The binder covered a patch of helices, strands and loops on a septum formation-related domain-containing protein from Microcella, a surface mixing hydrophobic side chains with charged ones.

Target sequence: MPSDAPVRDDEGQIVEPNEQTDAFALEVGDCLDDATAEGAVTTVPTVPCAEPHDSEVYAAFTLNESAYPGERGLQGKAQVLCLPAFEEFVGEPYLDSRLDFAFYYPTEASWAAGDREVLCVAFDPEGPVSGSLRGVTD

Starting nanobody sequence: DVQLVESGGGLVQPGGSLRLSCAASESISIFYSMAWYRQGPGEQRELVAVILFFDFTVYADSVKGRFTISRDNAKNMVYLLMSNLRPEDTAVYYCNRYGGRPWGQGTQVTVSS

Residues were numbered sequentially along each chain, not by an antibody scheme. Initially, the binder's CDR2 lay across target Gln75, Gln79, Leu83, Tyr94, Leu95 and nearby aromatic residues. Ser33 in CDR1 hydrogen-bonded to target Asp100, while CDR3 engaged the target backbone. All structures and binding effects described here were computed, and would need experiments to confirm them.

The modeled complex suggested that Phe54Trp with Tyr98Lys tightened binding greatly. In CDR3, Lys98 kept the tyrosine's hydrogen bonds to the backbone of target Tyr94 and Ser97 and also reached Leu99, plausibly because a flexible chain ending in an ammonium group suits clustered carbonyls. In CDR2, Trp54 only grazed target Gln75, whereas phenylalanine had rested against Gln75, Phe103 and Tyr105. Neither mutation was tested alone, and both entered the working design, the basis for subsequent mutants.

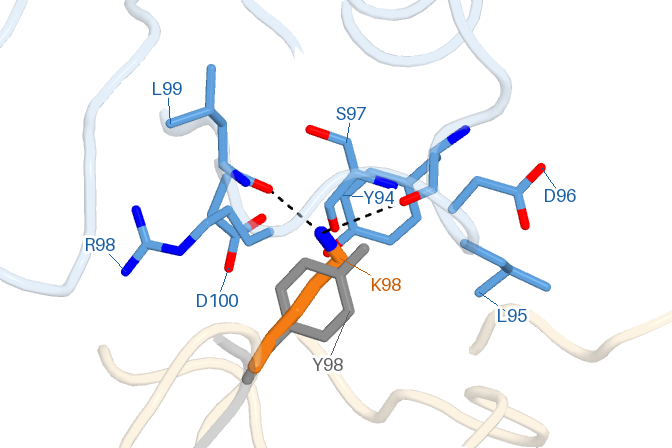
Tyr98Lys beside target Tyr94, Ser97 and Leu99, with the old side chain gray, the new one orange and target residues blue. Throughout, dashed lines are the polar contacts of just the one model drawn; the text goes by what most predictions agree on, which may be fewer bonds.

The predicted consequence of Phe56Tyr with Gly99Lys was much weaker binding than in the working design. Either ring at CDR2 position 56 met target Gln79. In CDR3, Gly99 had skimmed target Arg98, Pro125 and Glu126, whereas lysine lay along Asp96 to Arg98 and bonded to the Asp96 backbone. Placing a positive charge beside that arginine may have outweighed the added contacts.

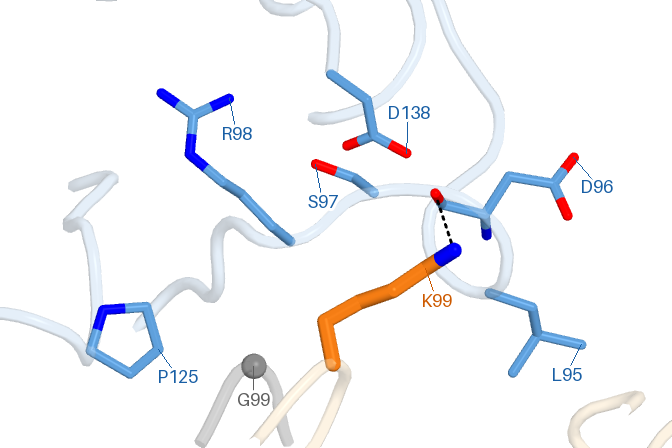
Gly99Lys beside target Asp96, Ser97 and Arg98.

The mutant carrying Phe56Leu and Val58Phe was expected to associate less readily than the working design. Leu56 still met target Gln79, and Phe58 added Leu83 to valine's contacts. However, binder Val50 lost target Tyr94, and Lys98 lost its bond to that residue's backbone, suggesting that the new ring crowded the site.

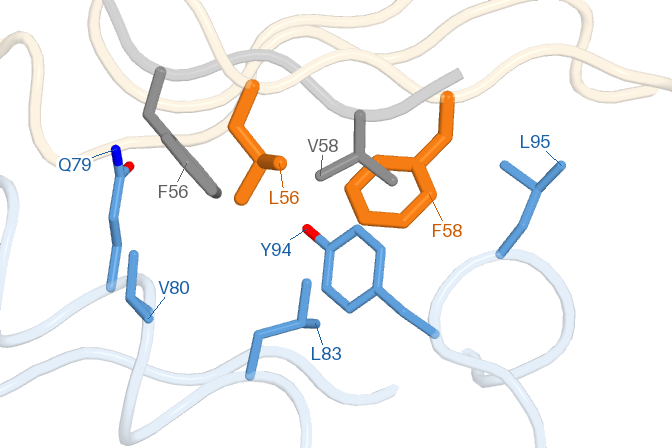
Val58Phe and Phe56Leu near target Gln79, Leu83, Tyr94 and Leu95.

Per the model, Phe31Asp with Gly99Asn probably lowered affinity. Phe31 in CDR1 had leaned on target Glu38; aspartate, perhaps repelled, found no stable partner. Asn99 hydrogen-bonded to the backbone of target Ser97 and Arg98, but binder Arg97 lost its bond to the Pro125 backbone.

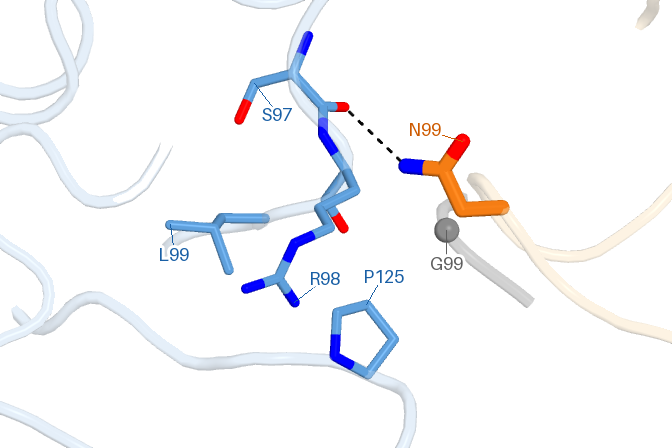
Gly99Asn beside target Ser97, Arg98 and Pro125.

For Ser33Arg, Leu52Tyr and Gly100His together, binding was expected to fall sharply. Arg33 replaced serine's hydrogen bond with salt bridges to target Glu38 and Asp100, Tyr52 in CDR2 added a hydrogen bond to target Tyr94, and His100 in CDR3 reached the Pro125 backbone. Meanwhile, binder Arg97 and Lys98 lost their bonds to Pro125 and Tyr94, respectively, so the added bulk may have unseated CDR3.

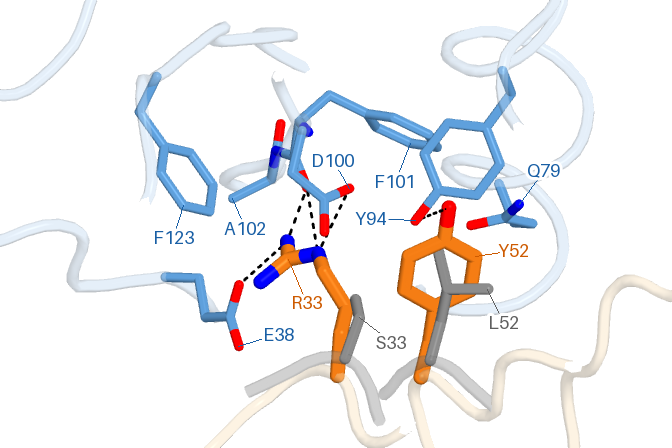
Ser33Arg and Leu52Tyr among target Glu38, Tyr94, Asp100 and Phe101.

Phe31Asn, Asp55Tyr and Lys98Trp made the nanobody a far worse binder in the prediction. No reliable placement emerged, so the new contacts were unknown. Asp55 in CDR2 had lacked a stable partner, making the loss of Lys98's backbone bonds a plausible, unproven cause.

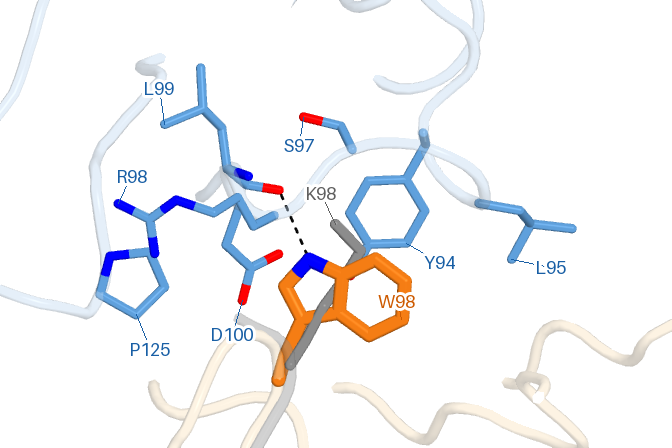
Lys98Trp with target Tyr94, Ser97, Leu99 and Asp100.

Modeling suggested that Ser33Phe, Val50Gly and Leu52Phe loosened binding. Phe33 exchanged the hydrogen bond to target Asp100 for contact with Tyr94 and Leu95, and Phe52 extended to Gln79 and Leu83. The binder shifted, and its positions 50 and 58 lost target Tyr94. The extra aromatic surface apparently could not replace the original fit.

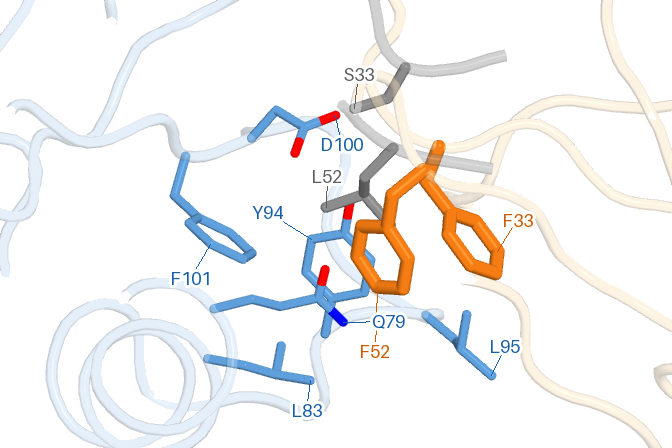
Leu52Phe and Ser33Phe near target Leu83, Tyr94, Leu95 and Asp100.

The computed consequence of Lys98Phe with Gly99Asn was weakened binding. In a shifted pose, Asn99 again bonded to the target loop, and Phe98 touched target Tyr94, Leu95 and Asp100. A phenyl ring cannot donate lysine's hydrogen bonds, and their loss probably mattered.

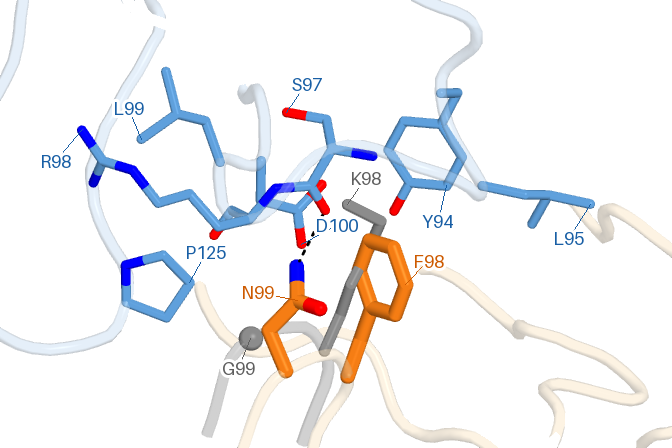
Lys98Phe and Gly99Asn beside target Tyr94, Ser97, Arg98 and Asp100.

With Phe53Leu and Val58Leu, both in CDR2, the binder was predicted to associate more readily than the working design. Leu53 gave up phenylalanine's contact with target Phe103. Leu58 kept target Tyr94 and traded Leu95 for Leu83, perhaps offering reach without a ring's bulk, while binder Arg97 gained a salt bridge to Glu126. Both mutations were carried forward.

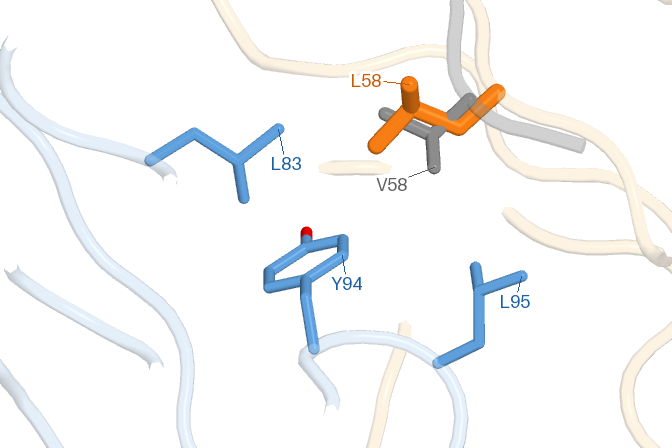
Val58Leu beside target Leu83, Tyr94 and Leu95.

According to the model, Thr57Ser with Gly99Asn probably lowered affinity relative to this new working design. Neither residue at CDR2 position 57 held a steady contact. Asn99 bonded to the backbone of target Ser97 and Arg98, but the binder moved, separating Trp54 from target Phe103 and breaking CDR3 bonds to Glu126, which may have been the greater cost.

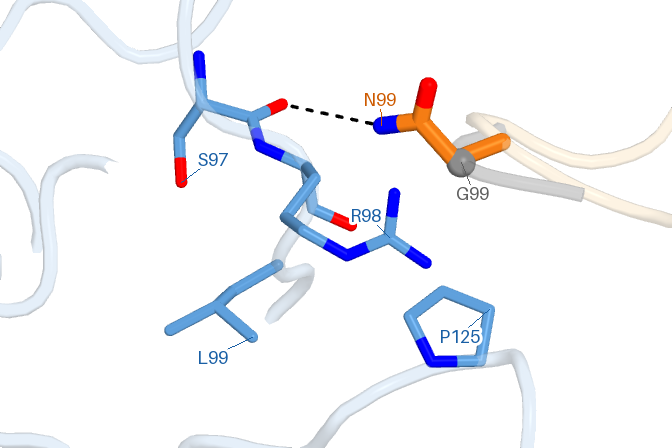
Gly99Asn near target Ser97, Arg98, Leu99 and Pro125.

For Leu52Gly, Trp54Gln and Tyr59Phe, binding was expected to fall. Gly52 lost leucine's contacts with target Gln79 and Tyr94. Trp54 had by now settled against target Gln75, Ala102 and Phe103, of which glutamine retained only Gln75. Position 59 still merely brushed Leu95, so reduced hydrophobic packing at 52 and 54 seemed the likelier cause.

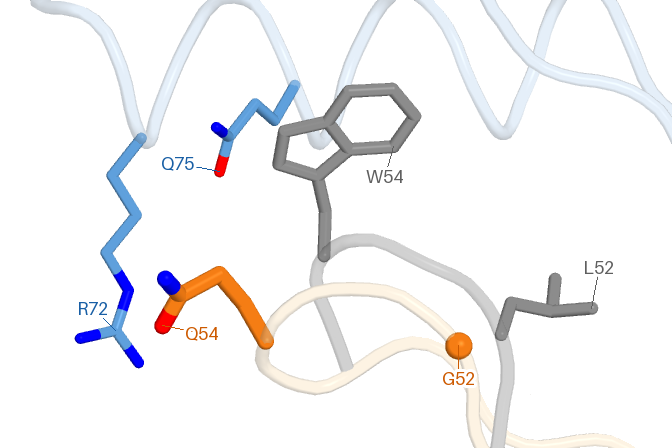
Trp54Gln and Leu52Gly near target Arg72 and Gln75, with the old binder overlaid on the new pose.

Tyr59Ser, Arg97Met and Gly99Ser made predicted binding far worse. Position 59 remained peripheral, and Ser99 touched target Pro125. Uncharged Met97, however, lost arginine's bond to the Pro125 backbone and its salt bridge to target Glu126, and binder Arg101 lost its backbone bond to that glutamate. This suggested that the acidic loop favored a cationic partner.

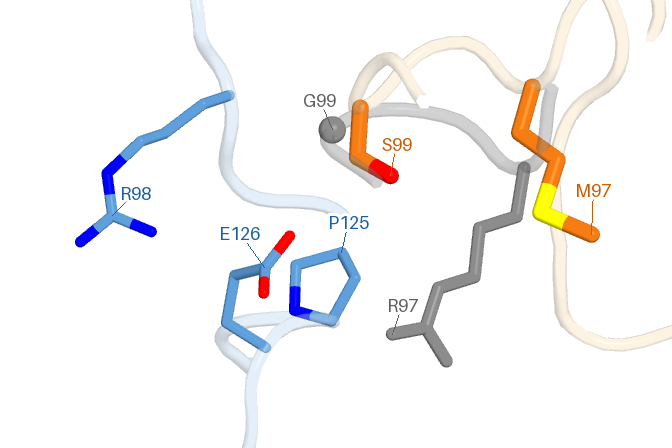
Gly99Ser and Arg97Met beside target Arg98, Pro125 and Glu126.

The modeled complex indicated that Asp55His with Phe56Trp loosened binding. His55 lost aspartate's faint contact with the oppositely charged target Arg72. Trp56 kept target Gly76 and Gln79 but left Arg72 and Gln75 for Val80, perhaps fitting the helix less well. Binder Arg97 also lost its salt bridge.

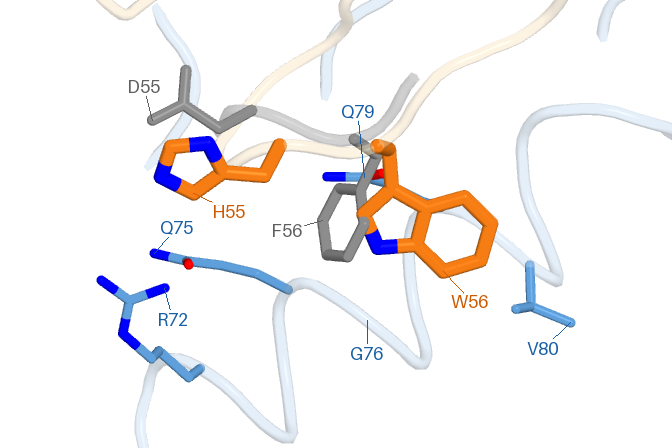
Phe56Trp and Asp55His along target Arg72, Gly76, Gln79 and Val80.

The predicted result of Asp55Gly with Gly99Phe was greatly weakened binding. Gly55 no longer approached target Arg72, while Phe99 spread along target Asp96 to Arg98, much as lysine had. Binder Arg101 lost its backbone bond to Glu126, consistent with a large residue at 99 disturbing CDR3.

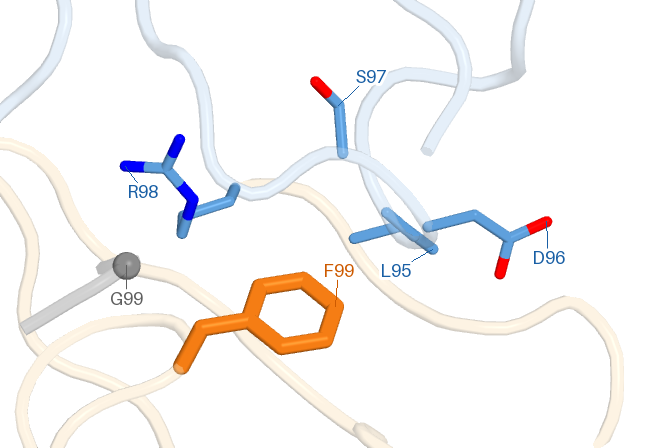
Gly99Phe beside target Asp96, Ser97 and Arg98.

The mutant combining Ser33Phe, Leu53Phe and Arg101Trp was expected to associate far less readily. The binder shifted, and position 53, previously free, met target Glu38, Gln79 and Phe103. Yet Phe33 forfeited the hydrogen bond to target Asp100, and the CDR3 salt bridges to Glu126 disappeared. Aromatic rings seemed poor substitutes for polar partners at these carboxylates.

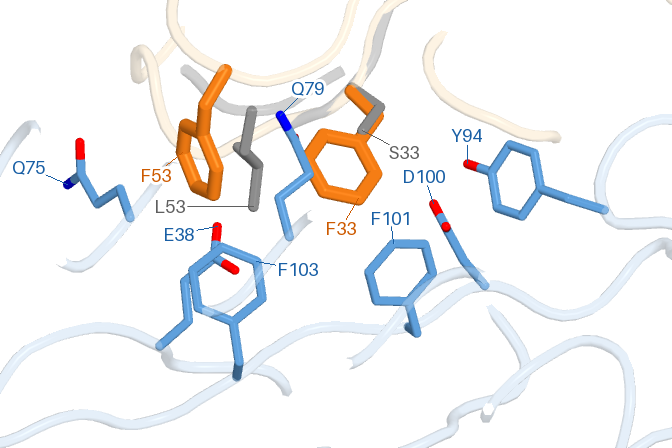
Leu53Phe and Ser33Phe near target Gln79, Asp100, Phe101 and Phe103, with the old binder overlaid on the new pose.

Per the model, Ile30Asn, Trp54Val and Gly99Asn probably boosted affinity. Position 30 in CDR1 had no stable contact before or after. Val54 left the target strand and nestled against Gln75, Gly76 and Gln79, its backbone bonding to Gln79. Binder Tyr32 took over target Ala102 and Phe103, possibly using space the tryptophan had vacated. Asn99 bonded to the backbone of target Arg98 and touched Pro125, although its earlier appearances argued against a general benefit. All three mutations joined the working design.

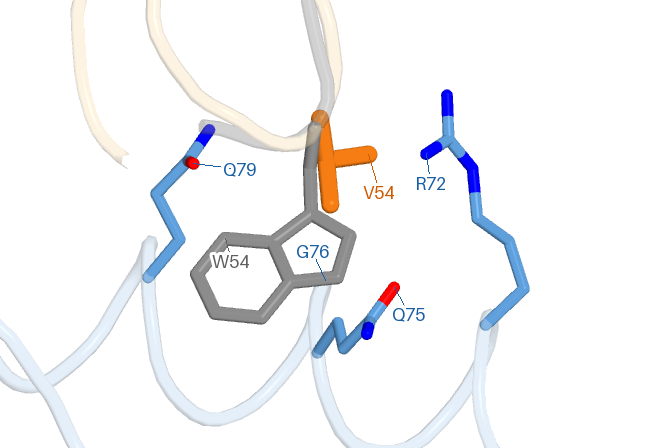
Trp54Val beside target Gln75, Gly76 and Gln79, with the old binder overlaid on the new pose.

For Ser33Glu, Leu58Asn and Asn99Val, binding was expected to fall steeply, and the complex could not be modeled with confidence. The old contacts offered only possible reasons: glutamate put a negative charge where serine had met target Asp100, asparagine removed a hydrophobic partner of Tyr94 and Leu95, and valine's side chain could not hydrogen-bond to the target loop.

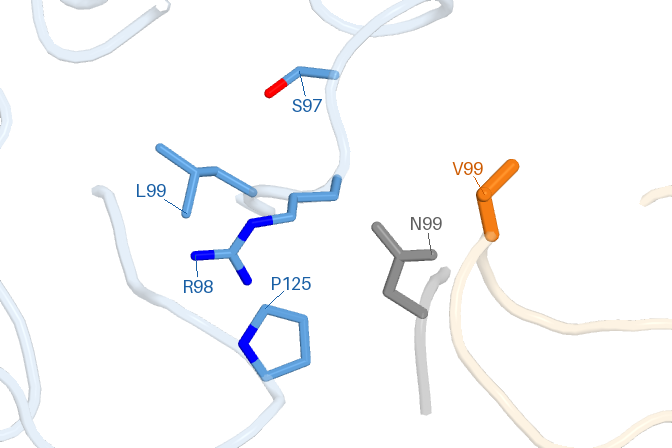
Asn99Val with target Ser97, Arg98 and Pro125.

The best design thus carried Ile30Asn, Phe53Leu, Phe54Val, Val58Leu, Tyr98Lys and Gly99Asn. Its interface was confidently modeled, and its predicted binding far exceeded that of the starting nanobody.

Final sequence: DVQLVESGGGLVQPGGSLRLSCAASESISNFYSMAWYRQGPGEQRELVAVILLVDFTLYADSVKGRFTISRDNAKNMVYLLMSNLRPEDTAVYYCNRKNGRPWGQGTQVTVSS

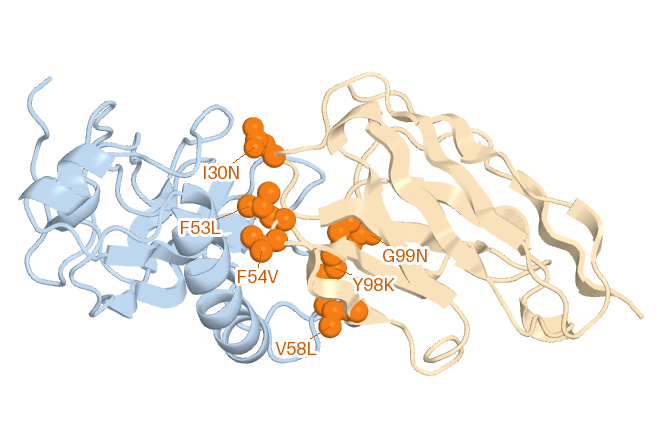
The whole final complex, with the target pale blue, the binder pale orange and side chains that differ from the start as orange spheres.

Because mutations always came in groups, preferences at single positions remained inferences. The predictions favored a moderately sized hydrophobic face on CDR2: Val50, Leu52 and Leu58, helped by framework Leu47, around target Tyr94 and Leu95, with Leu53, Val54 and Phe56 along target Gln75 to Leu83. Tyr32 covered the neighboring strand. Around this face, they favored precise polar partners: a small serine at 33 for target Asp100, aspartate at 55 for target Arg72, lysine at 98 for the backbone of target Tyr94, Ser97 and Leu99, and arginines at 97 and 101 near target Glu126. Binder position 99 suited glycine or, in one context, asparagine.

The predictions disfavored mutants with bulky or charged residues at 33, aromatics at 98, large side chains at 99, glycine or rings at 52, aromatic or polar residues at 58, or loss of a CDR3 arginine. New contacts seldom compensated for displacing the polar anchors.